Researcher: The target is a PepSY domain-containing protein from Alphaproteobacteria: MTPFDIIARLNAARIHHTITSIRDDALLIDAAVPGERWEIEVFEDGHVEVERYRSDGEIADEAALTDLLARFSDNS

The starting nanobody, numbered sequentially along its chain, is: QVQLVESGGGPVEAGGSLRLSCAASGRTRGILLMAWFRQAPGKEREFLSVLLWVNGATSIADSVKGRFTMSRDPAKITVYLQMNGLKPEDTAVYYCAAVRVLEYGSYDSEGSYEDWGQGTQVTVSS

A model of the two together, with the target as the first chain:
Amino acid sequence: MTPFDIIARLNAARIHHTITSIRDDALLIDAAVPGERWEIEVFEDGHVEVERYRSDGEIADEAALTDLLARFSDNS
Amino acid sequence: QVQLVESGGGPVEAGGSLRLSCAASGRTRGILLMAWFRQAPGKEREFLSVLLWVNGATSIADSVKGRFTMSRDPAKITVYLQMNGLKPEDTAVYYCAAVRVLEYGSYDSEGSYEDWGQGTQVTVSS
Repeated sequence: MTPFDIIARLNAARIHHTITSIRDDALLIDAAVPGERWEIEVFEDGHVEVERYRSDGEIADEAALTDLLARFSDNS
Repeated sequence: QVQLVESGGGPVEAGGSLRLSCAASGRTRGILLMAWFRQAPGKEREFLSVLLWVNGATSIADSVKGRFTMSRDPAKITVYLQMNGLKPEDTAVYYCAAVRVLEYGSYDSEGSYEDWGQGTQVTVSS
């Protein structure tokens, strides 16, 4: 399946996605569906790697954002 | 910014061939797609073809499939549009475009592209 075939199928399914180049040898298709995010890497040789991220269903408030920022600012 | 420079346009007889070139320079790292569009006088810009930089794969618009092909030279960071069987209706300014991030598979939309060349004129006489 070519990258253009993957894009066409995602469009037909109305799945929102973005495509970037992440290295000289791969592209990343980042696709979102309810409760899941999928990272599809297509490599120069045509092989495909897929990683799925599944939501735990928890809805947090702004305190979670503050906690996130505190976690990653401790190395400043 | 990617700087894009088209070349290879000019007058050509109907039935003839031309090869357009588009050389990219400047901040070329991370280019995802390079594409060809054209604009005839008084008309909207028309998508012709796109090339995926990572592996050279292409997609060609149905209106020119079989006559136009796209290719690249990765060493020169250059793409080409080979145009065969040219017709008077192919007369237009031909533009090269590039983008790093594509949303929702919109590679055939001019609004998806970040950087554009100044264009090269192709004139096909009958």

Modeller: Every structure and outcome here is a computed prediction, with no experimental check behind it.

Researcher: What does Leu52 to Ile, in the binder's CDR2 loop, do?

Modeller: It is predicted to be beneficial, and this variant becomes the parent sequence. The starting design cannot be placed reliably on the target, whereas Ile52 rests against target Pro3, Phe4 and Leu27. Branching closer to the backbone may suit this hydrophobic patch, though there is no earlier pose for comparison.

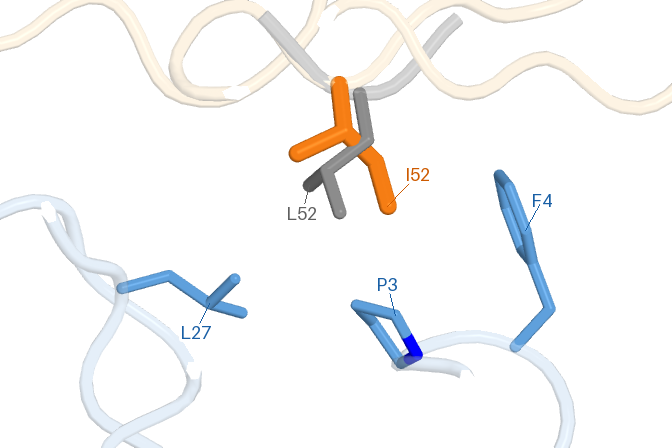
Leu52 to Ile beside target Pro3, Phe4 and Leu27, with the old side chain gray, the new one orange and target residues blue. Here and below, any dashes link polar atoms that lie close in one sampled model; the discussion ignores those that don't recur across predictions.

Researcher: And Val54 to Ile in CDR2, together with Tyr104 to Asn in CDR3?

Modeller: That variant is predicted to bind much more tightly, and both substitutions carry forward. Val54 lies against target Asp25 and Ala26, while the longer Ile meets Ala26 and the hydrophobic Leu27. Asn104 keeps the tyrosine's hydrogen bonds to target Asn11, His16 and His17, and its side-chain amide also bonds to the His17 backbone. Binder Glu103 gains a hydrogen bond to target His16. Either substitution, or both, could account for the gain.

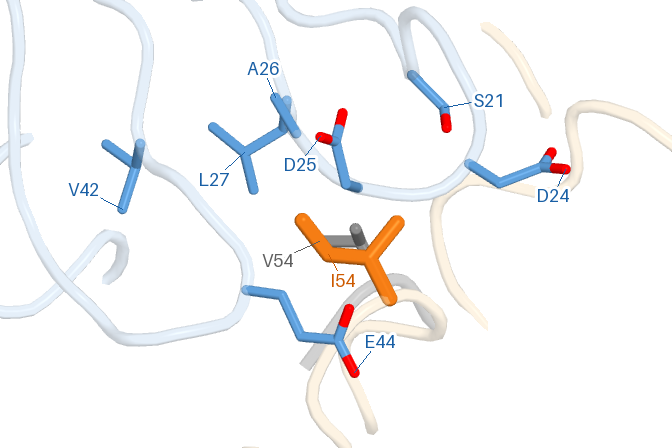
Val54 to Ile, with target Asp25, Ala26 and Leu27 among its neighbours.

Researcher: What about Gly30 to Arg in CDR1, with Asn104 to Gly?

Modeller: This is a far poorer predicted binder, so the parent sequence stays. Arg30 reaches target Ser21 and Ile22, hydrogen bonding to the latter's backbone, but Gly104 retains only the backbone pairing with target His17. Binder Ile52 also loses target Leu27, and binder Glu103 shifts its hydrogen bond from target His16 to Thr18. Losing the asparagine's bonds probably outweighs whatever the arginine adds.

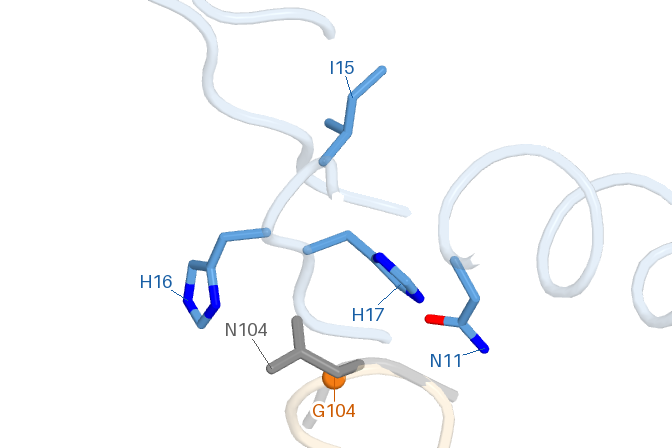
Asn104 to Gly beside target Asn11, Ile15, His16 and His17.

Researcher: How does Ile54 to Trp fare on its own?

Modeller: It is predicted to destabilize the complex greatly and is dropped. Trp keeps target Ala26 and Leu27 and spreads onto Asp25, Phe43 and Glu44. However, binder Asn55 loses target Glu44, and binder Glu103 loses its bond to target His16. The bulky ring may shift the binder, so touching more of the target need not mean fitting it better.

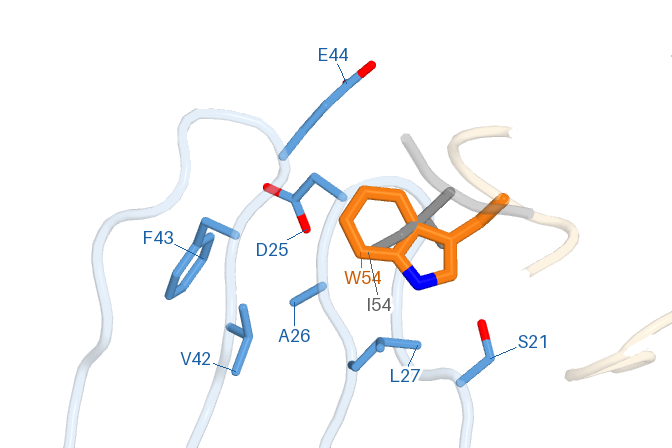
Ile54 to Trp among target Asp25, Ala26, Leu27, Phe43 and Glu44.

Researcher: Next are Ile52 to Tyr and Thr58 to Val in CDR2, with Val101 to Ser in CDR3.

Modeller: Together they are predicted to be strongly deleterious, and none is kept. Tyr52 adds target Ile7 to the isoleucine's contacts, and position 58 only grazes target Phe4 either way. Ser101 gives up the valine's snug contact with target Thr20. That lost packing, or crowding by the tyrosine, could be responsible.

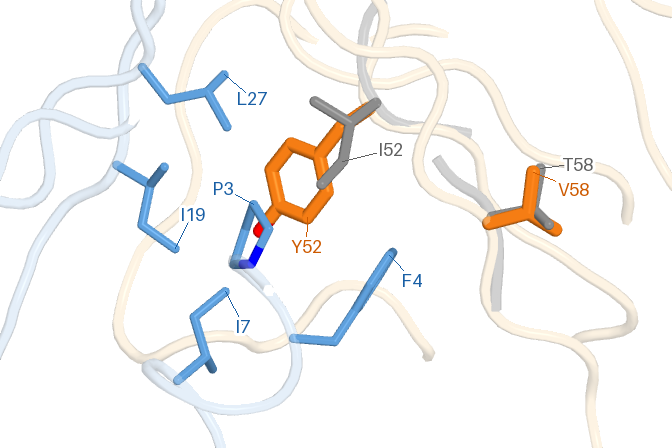
Ile52 to Tyr and Thr58 to Val near target Pro3, Phe4, Ile7 and Leu27.

Researcher: What happens with Ile31 to Leu in CDR1, Asn55 to Gly in CDR2 and Arg100 to Lys in CDR3?

Modeller: The variant is a better predicted binder and becomes the parent sequence. Positions 31 and 100 remain at the fringe, near target Ser21. Gly55 largely lets go of target Glu44, while binder Ile54 gains Glu44, Asp24 and Asp25 on the target. A flexible glycine may let its neighbour settle closer, although no variant separates these substitutions.

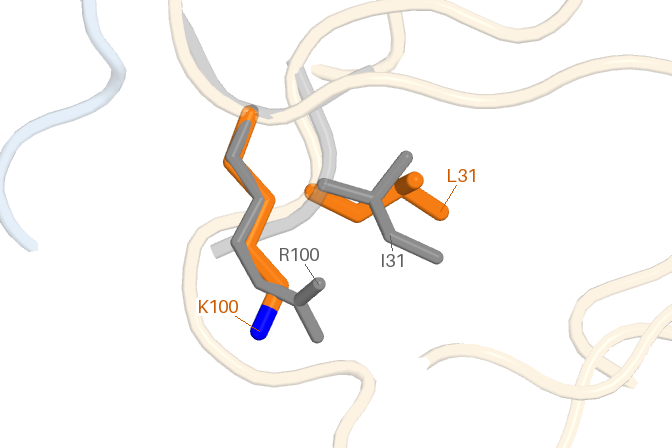
Arg100 to Lys and Ile31 to Leu, with no target residue close enough to draw.

Researcher: And Glu103 to Gln, Asn104 to Tyr and Gly105 to Pro, side by side in CDR3?

Modeller: Predicted binding is much weaker, so the parent sequence stands. Gln103 loosens from target Thr18. Tyr104 keeps only the backbone pairing with target His17, losing Asn11 and His16. The backbone hydrogen bond from Gly105 to target His17 also disappears. Proline has no backbone NH and restricts loop shape, so it plausibly disturbs this whole stretch.

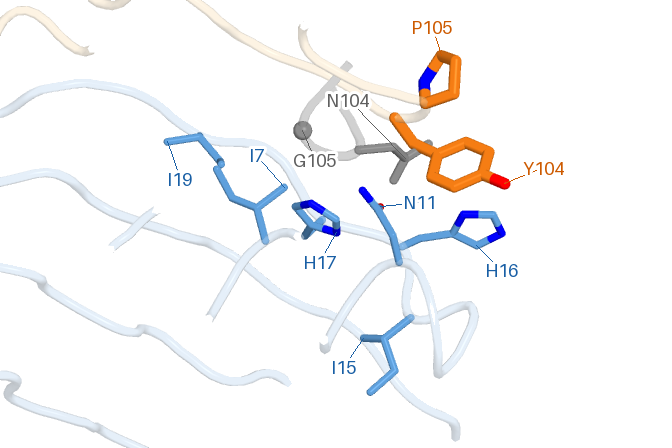
Asn104 to Tyr and Gly105 to Pro near target Asn11, His16 and His17.

Researcher: What of Ile52 to Gly, Gly55 to Pro and, in CDR3, Tyr107 to Ile?

Modeller: They are predicted to be highly deleterious and are discarded. No reliable pose emerges, so only the old contacts offer clues. In the parent sequence, Ile52 covers target Pro3, Phe4 and Leu27, and Tyr107 covers target Phe4 and Ile7. Shrinking both probably removes hydrophobic packing, while Pro55 may reshape CDR2.

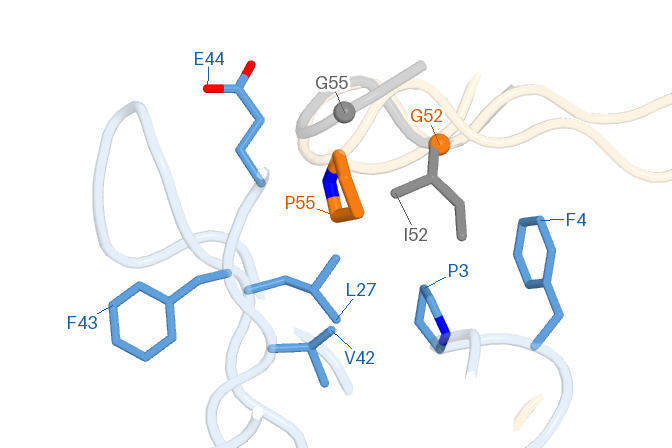
Gly55 to Pro and Ile52 to Gly, with target Pro3, Phe4, Leu27 and Glu44.

Researcher: How about Glu103 to His with Ser109 to Thr, both in CDR3?

Modeller: The pair is predicted to be neutral and is not adopted. His103 leans on target Thr18 as the glutamate does, and neither residue at 109 makes a lasting contact.

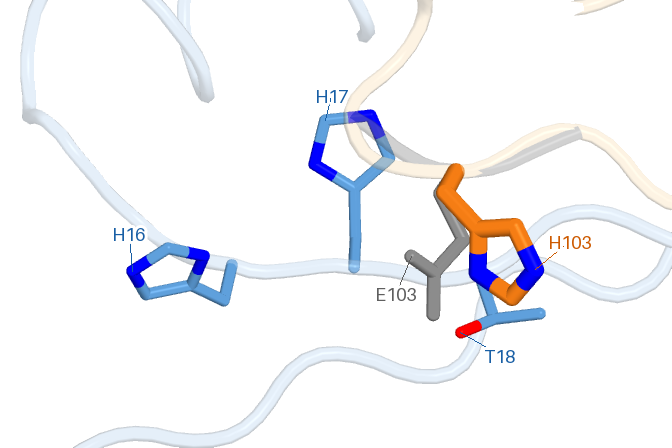
Glu103 to His beside target His16, His17 and Thr18.

Researcher: And Leu102 to Phe, in the same loop?

Modeller: It is predicted to bind far more weakly, so Leu stays. Both residues pair backbones with target Ile19 and pack against it, and the only contact lost is between binder Leu32 and target Ser21. The rigid ring may be too bulky here, but the contacts hardly explain so large a drop.

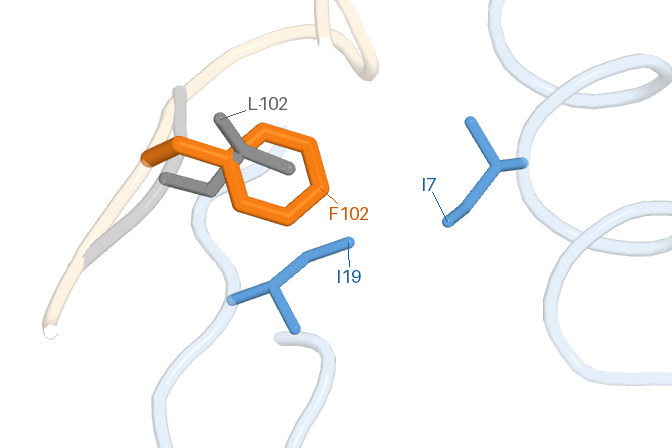
Leu102 to Phe near target Ile7 and Ile19.

Researcher: What does Glu103 to His do alone?

Modeller: Predicted binding is about the same, and the parent sequence is retained. A hydrogen bond to target Thr18 replaces packing against it, with no evident gain. The negative charge at binder position 103 seems dispensable.

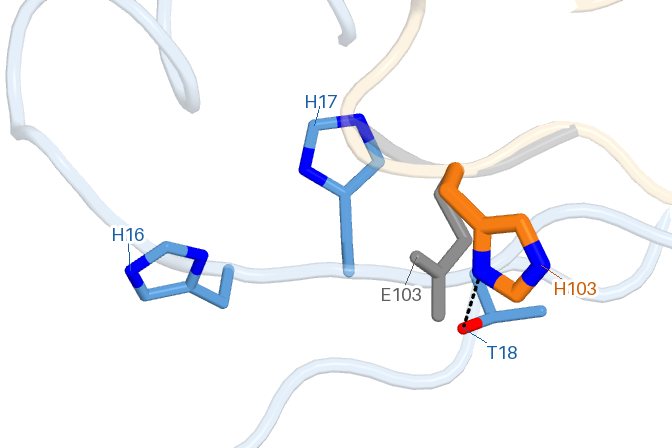
Glu103 to His, shown with target His16, His17 and Thr18.

Researcher: Suppose Glu103 to His comes with Asp108 to Glu, also in CDR3.

Modeller: That combination is predicted to be neutral, and neither substitution is kept. His103 again hydrogen bonds to target Thr18, while position 108 stays acidic and has no steady partner on the target.

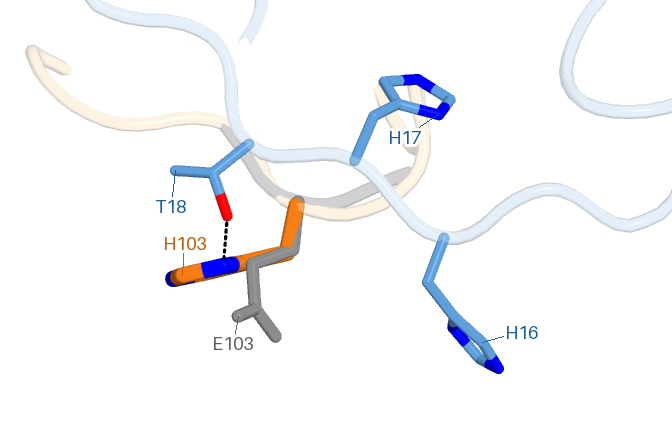
Glu103 to His in this variant, alongside target His16, His17 and Thr18.

Researcher: And Gly30 to Leu, Ile52 to Asp and Glu103 to His together?

Modeller: They are predicted to destabilize the complex severely and are rejected. The binder no longer has a dependable pose. Since His103 alone is neutral, suspicion falls on the others. Asp52 would put a charge against the nonpolar target Pro3, Phe4 and Leu27, which is likely costly, though Leu30 may contribute.

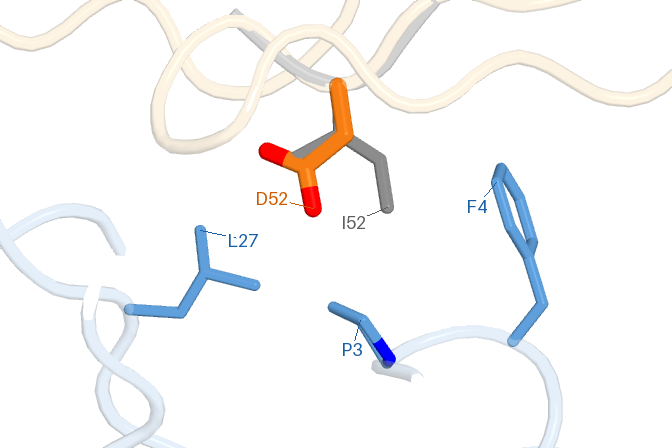
Ile52 to Asp, laid onto the parent sequence's pose, beside target Pro3, Phe4 and Leu27.

Researcher: What about Asp108 to Glu by itself?

Modeller: It makes an equivalent predicted binder, so Asp remains. The side chain lengthens but keeps its charge, and neither version engages the target consistently.

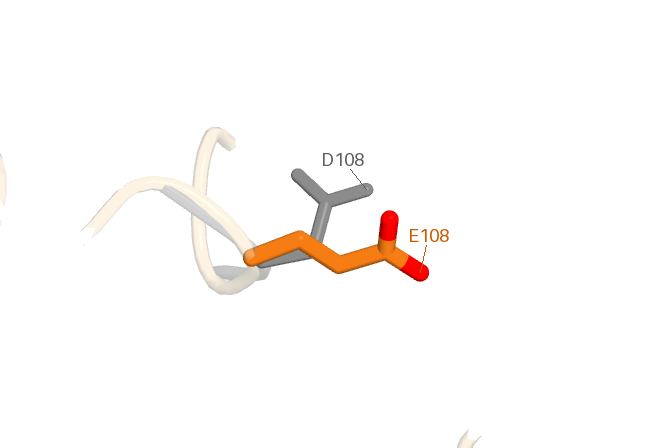
Asp108 to Glu, with no target residue near enough to show.

Researcher: And Asp108 to Glu plus Ser109 to Thr?

Modeller: The prediction is again neutral, leaving the parent sequence in place. Neither position holds on to the target before or after, which probably explains why these conservative substitutions matter so little.

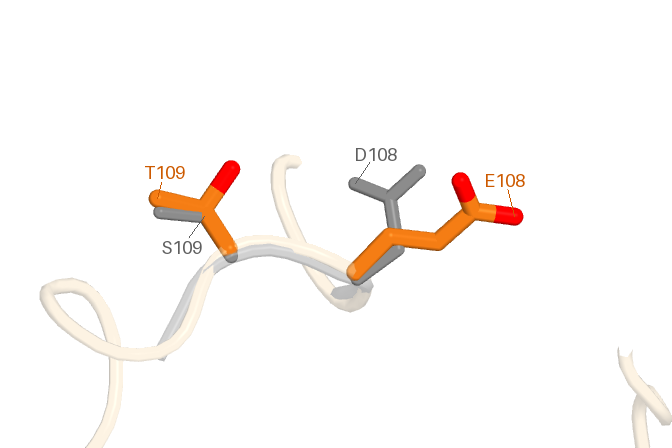
Asp108 to Glu and Ser109 to Thr, with no target residue within drawing range.

Researcher: How do Ile52 to Leu, Asn104 to Tyr and Ser109 to Thr fare?

Modeller: This variant is predicted to bind much more weakly and is set aside. Leu52 touches the same target residues as Ile. Tyr104 keeps its backbone bonds and its packing against target His16, but lacks the asparagine's side-chain hydrogen bonds to target His16 and His17. Binder Leu32 also loses target Ser21. Thr109 is tolerated in other variants, so restoring the starting residue at 52, 104 or both is the likely cause.

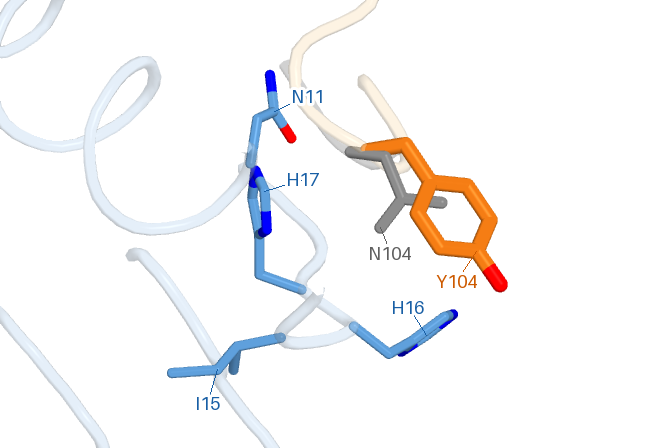
Asn104 to Tyr beside target Asn11, Ile15, His16 and His17.

Researcher: What about Ser59 to Asn in CDR2, with Leu102 to Ile?

Modeller: Predicted binding is essentially unchanged, and the parent sequence stays. Asn59 sits against target Phe4 as the serine does, and Ile102 preserves both the backbone pairing and the packing with target Ile19. Position 102 appears to accept another aliphatic residue of the same size more readily than Phe.

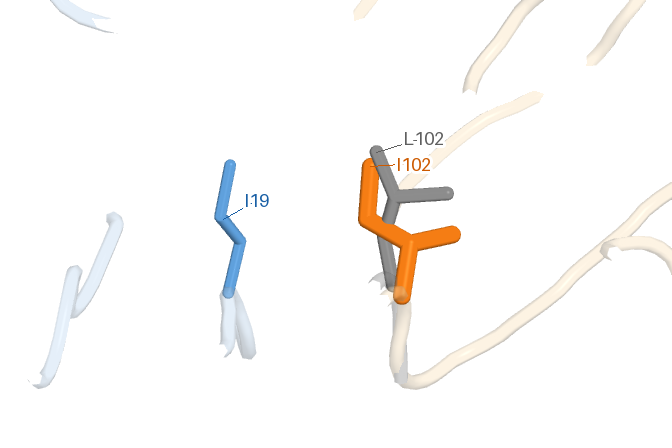
Leu102 to Ile beside target Ile19.

Researcher: Which design is best overall?

Modeller: It carries Ile31 to Leu, Leu52 to Ile, Val54 to Ile, Asn55 to Gly, Arg100 to Lys and Tyr104 to Asn. It is a far better predicted binder than the start, with moderate confidence in its modelled interface.

Its sequence is: QVQLVESGGGPVEAGGSLRLSCAASGRTRGLLLMAWFRQAPGKEREFLSVLIWIGGATSIADSVKGRFTMSRDPAKITVYLQMNGLKPEDTAVYYCAAVKVLENGSYDSEGSYEDWGQGTQVTVSS

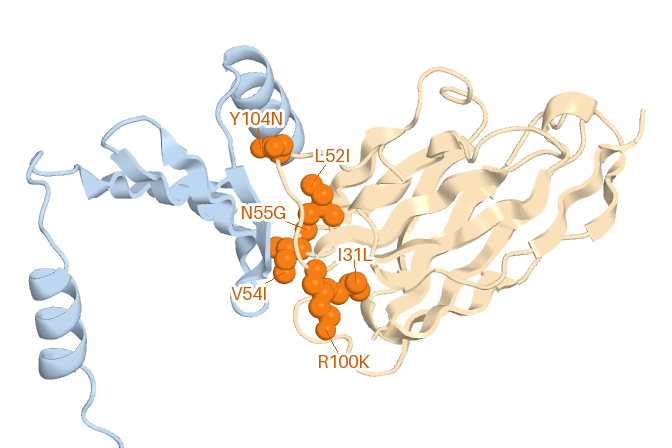
The final complex, with the target pale blue, the binder pale orange and side chains that differ from the start as orange spheres.

Researcher: What does this target want from a binder?

Modeller: The predictions favor hydrophobic cover for target Pro3, Phe4, Ile7 and Leu27. Binder Ile52 and Tyr107 supply it, with Val50, Ala57 and Ser59 also surrounding target Phe4. Nearby, they favor a medium aliphatic side chain at binder position 54, followed by Gly55, against target Asp24 through Leu27 and Glu44.

They also favor CDR3 pairing its backbone with the target strand at His17 and Ile19. On the binder, that goes with Leu or Ile at 102, a compact hydrogen-bonding Asn at 104 and Gly at 105, while Val101 and Leu32 pack around target Thr20. Binder positions 103, 108 and 109 tolerate the substitutions tried, without benefit.

The clearest things to avoid in the binder are Trp at 54 and Phe at 102, each predicted to be strongly deleterious alone. Less directly, the combined variants argue against Gly, Asp or Tyr at 52, Gly or Tyr at 104, and Pro at 55 or 105.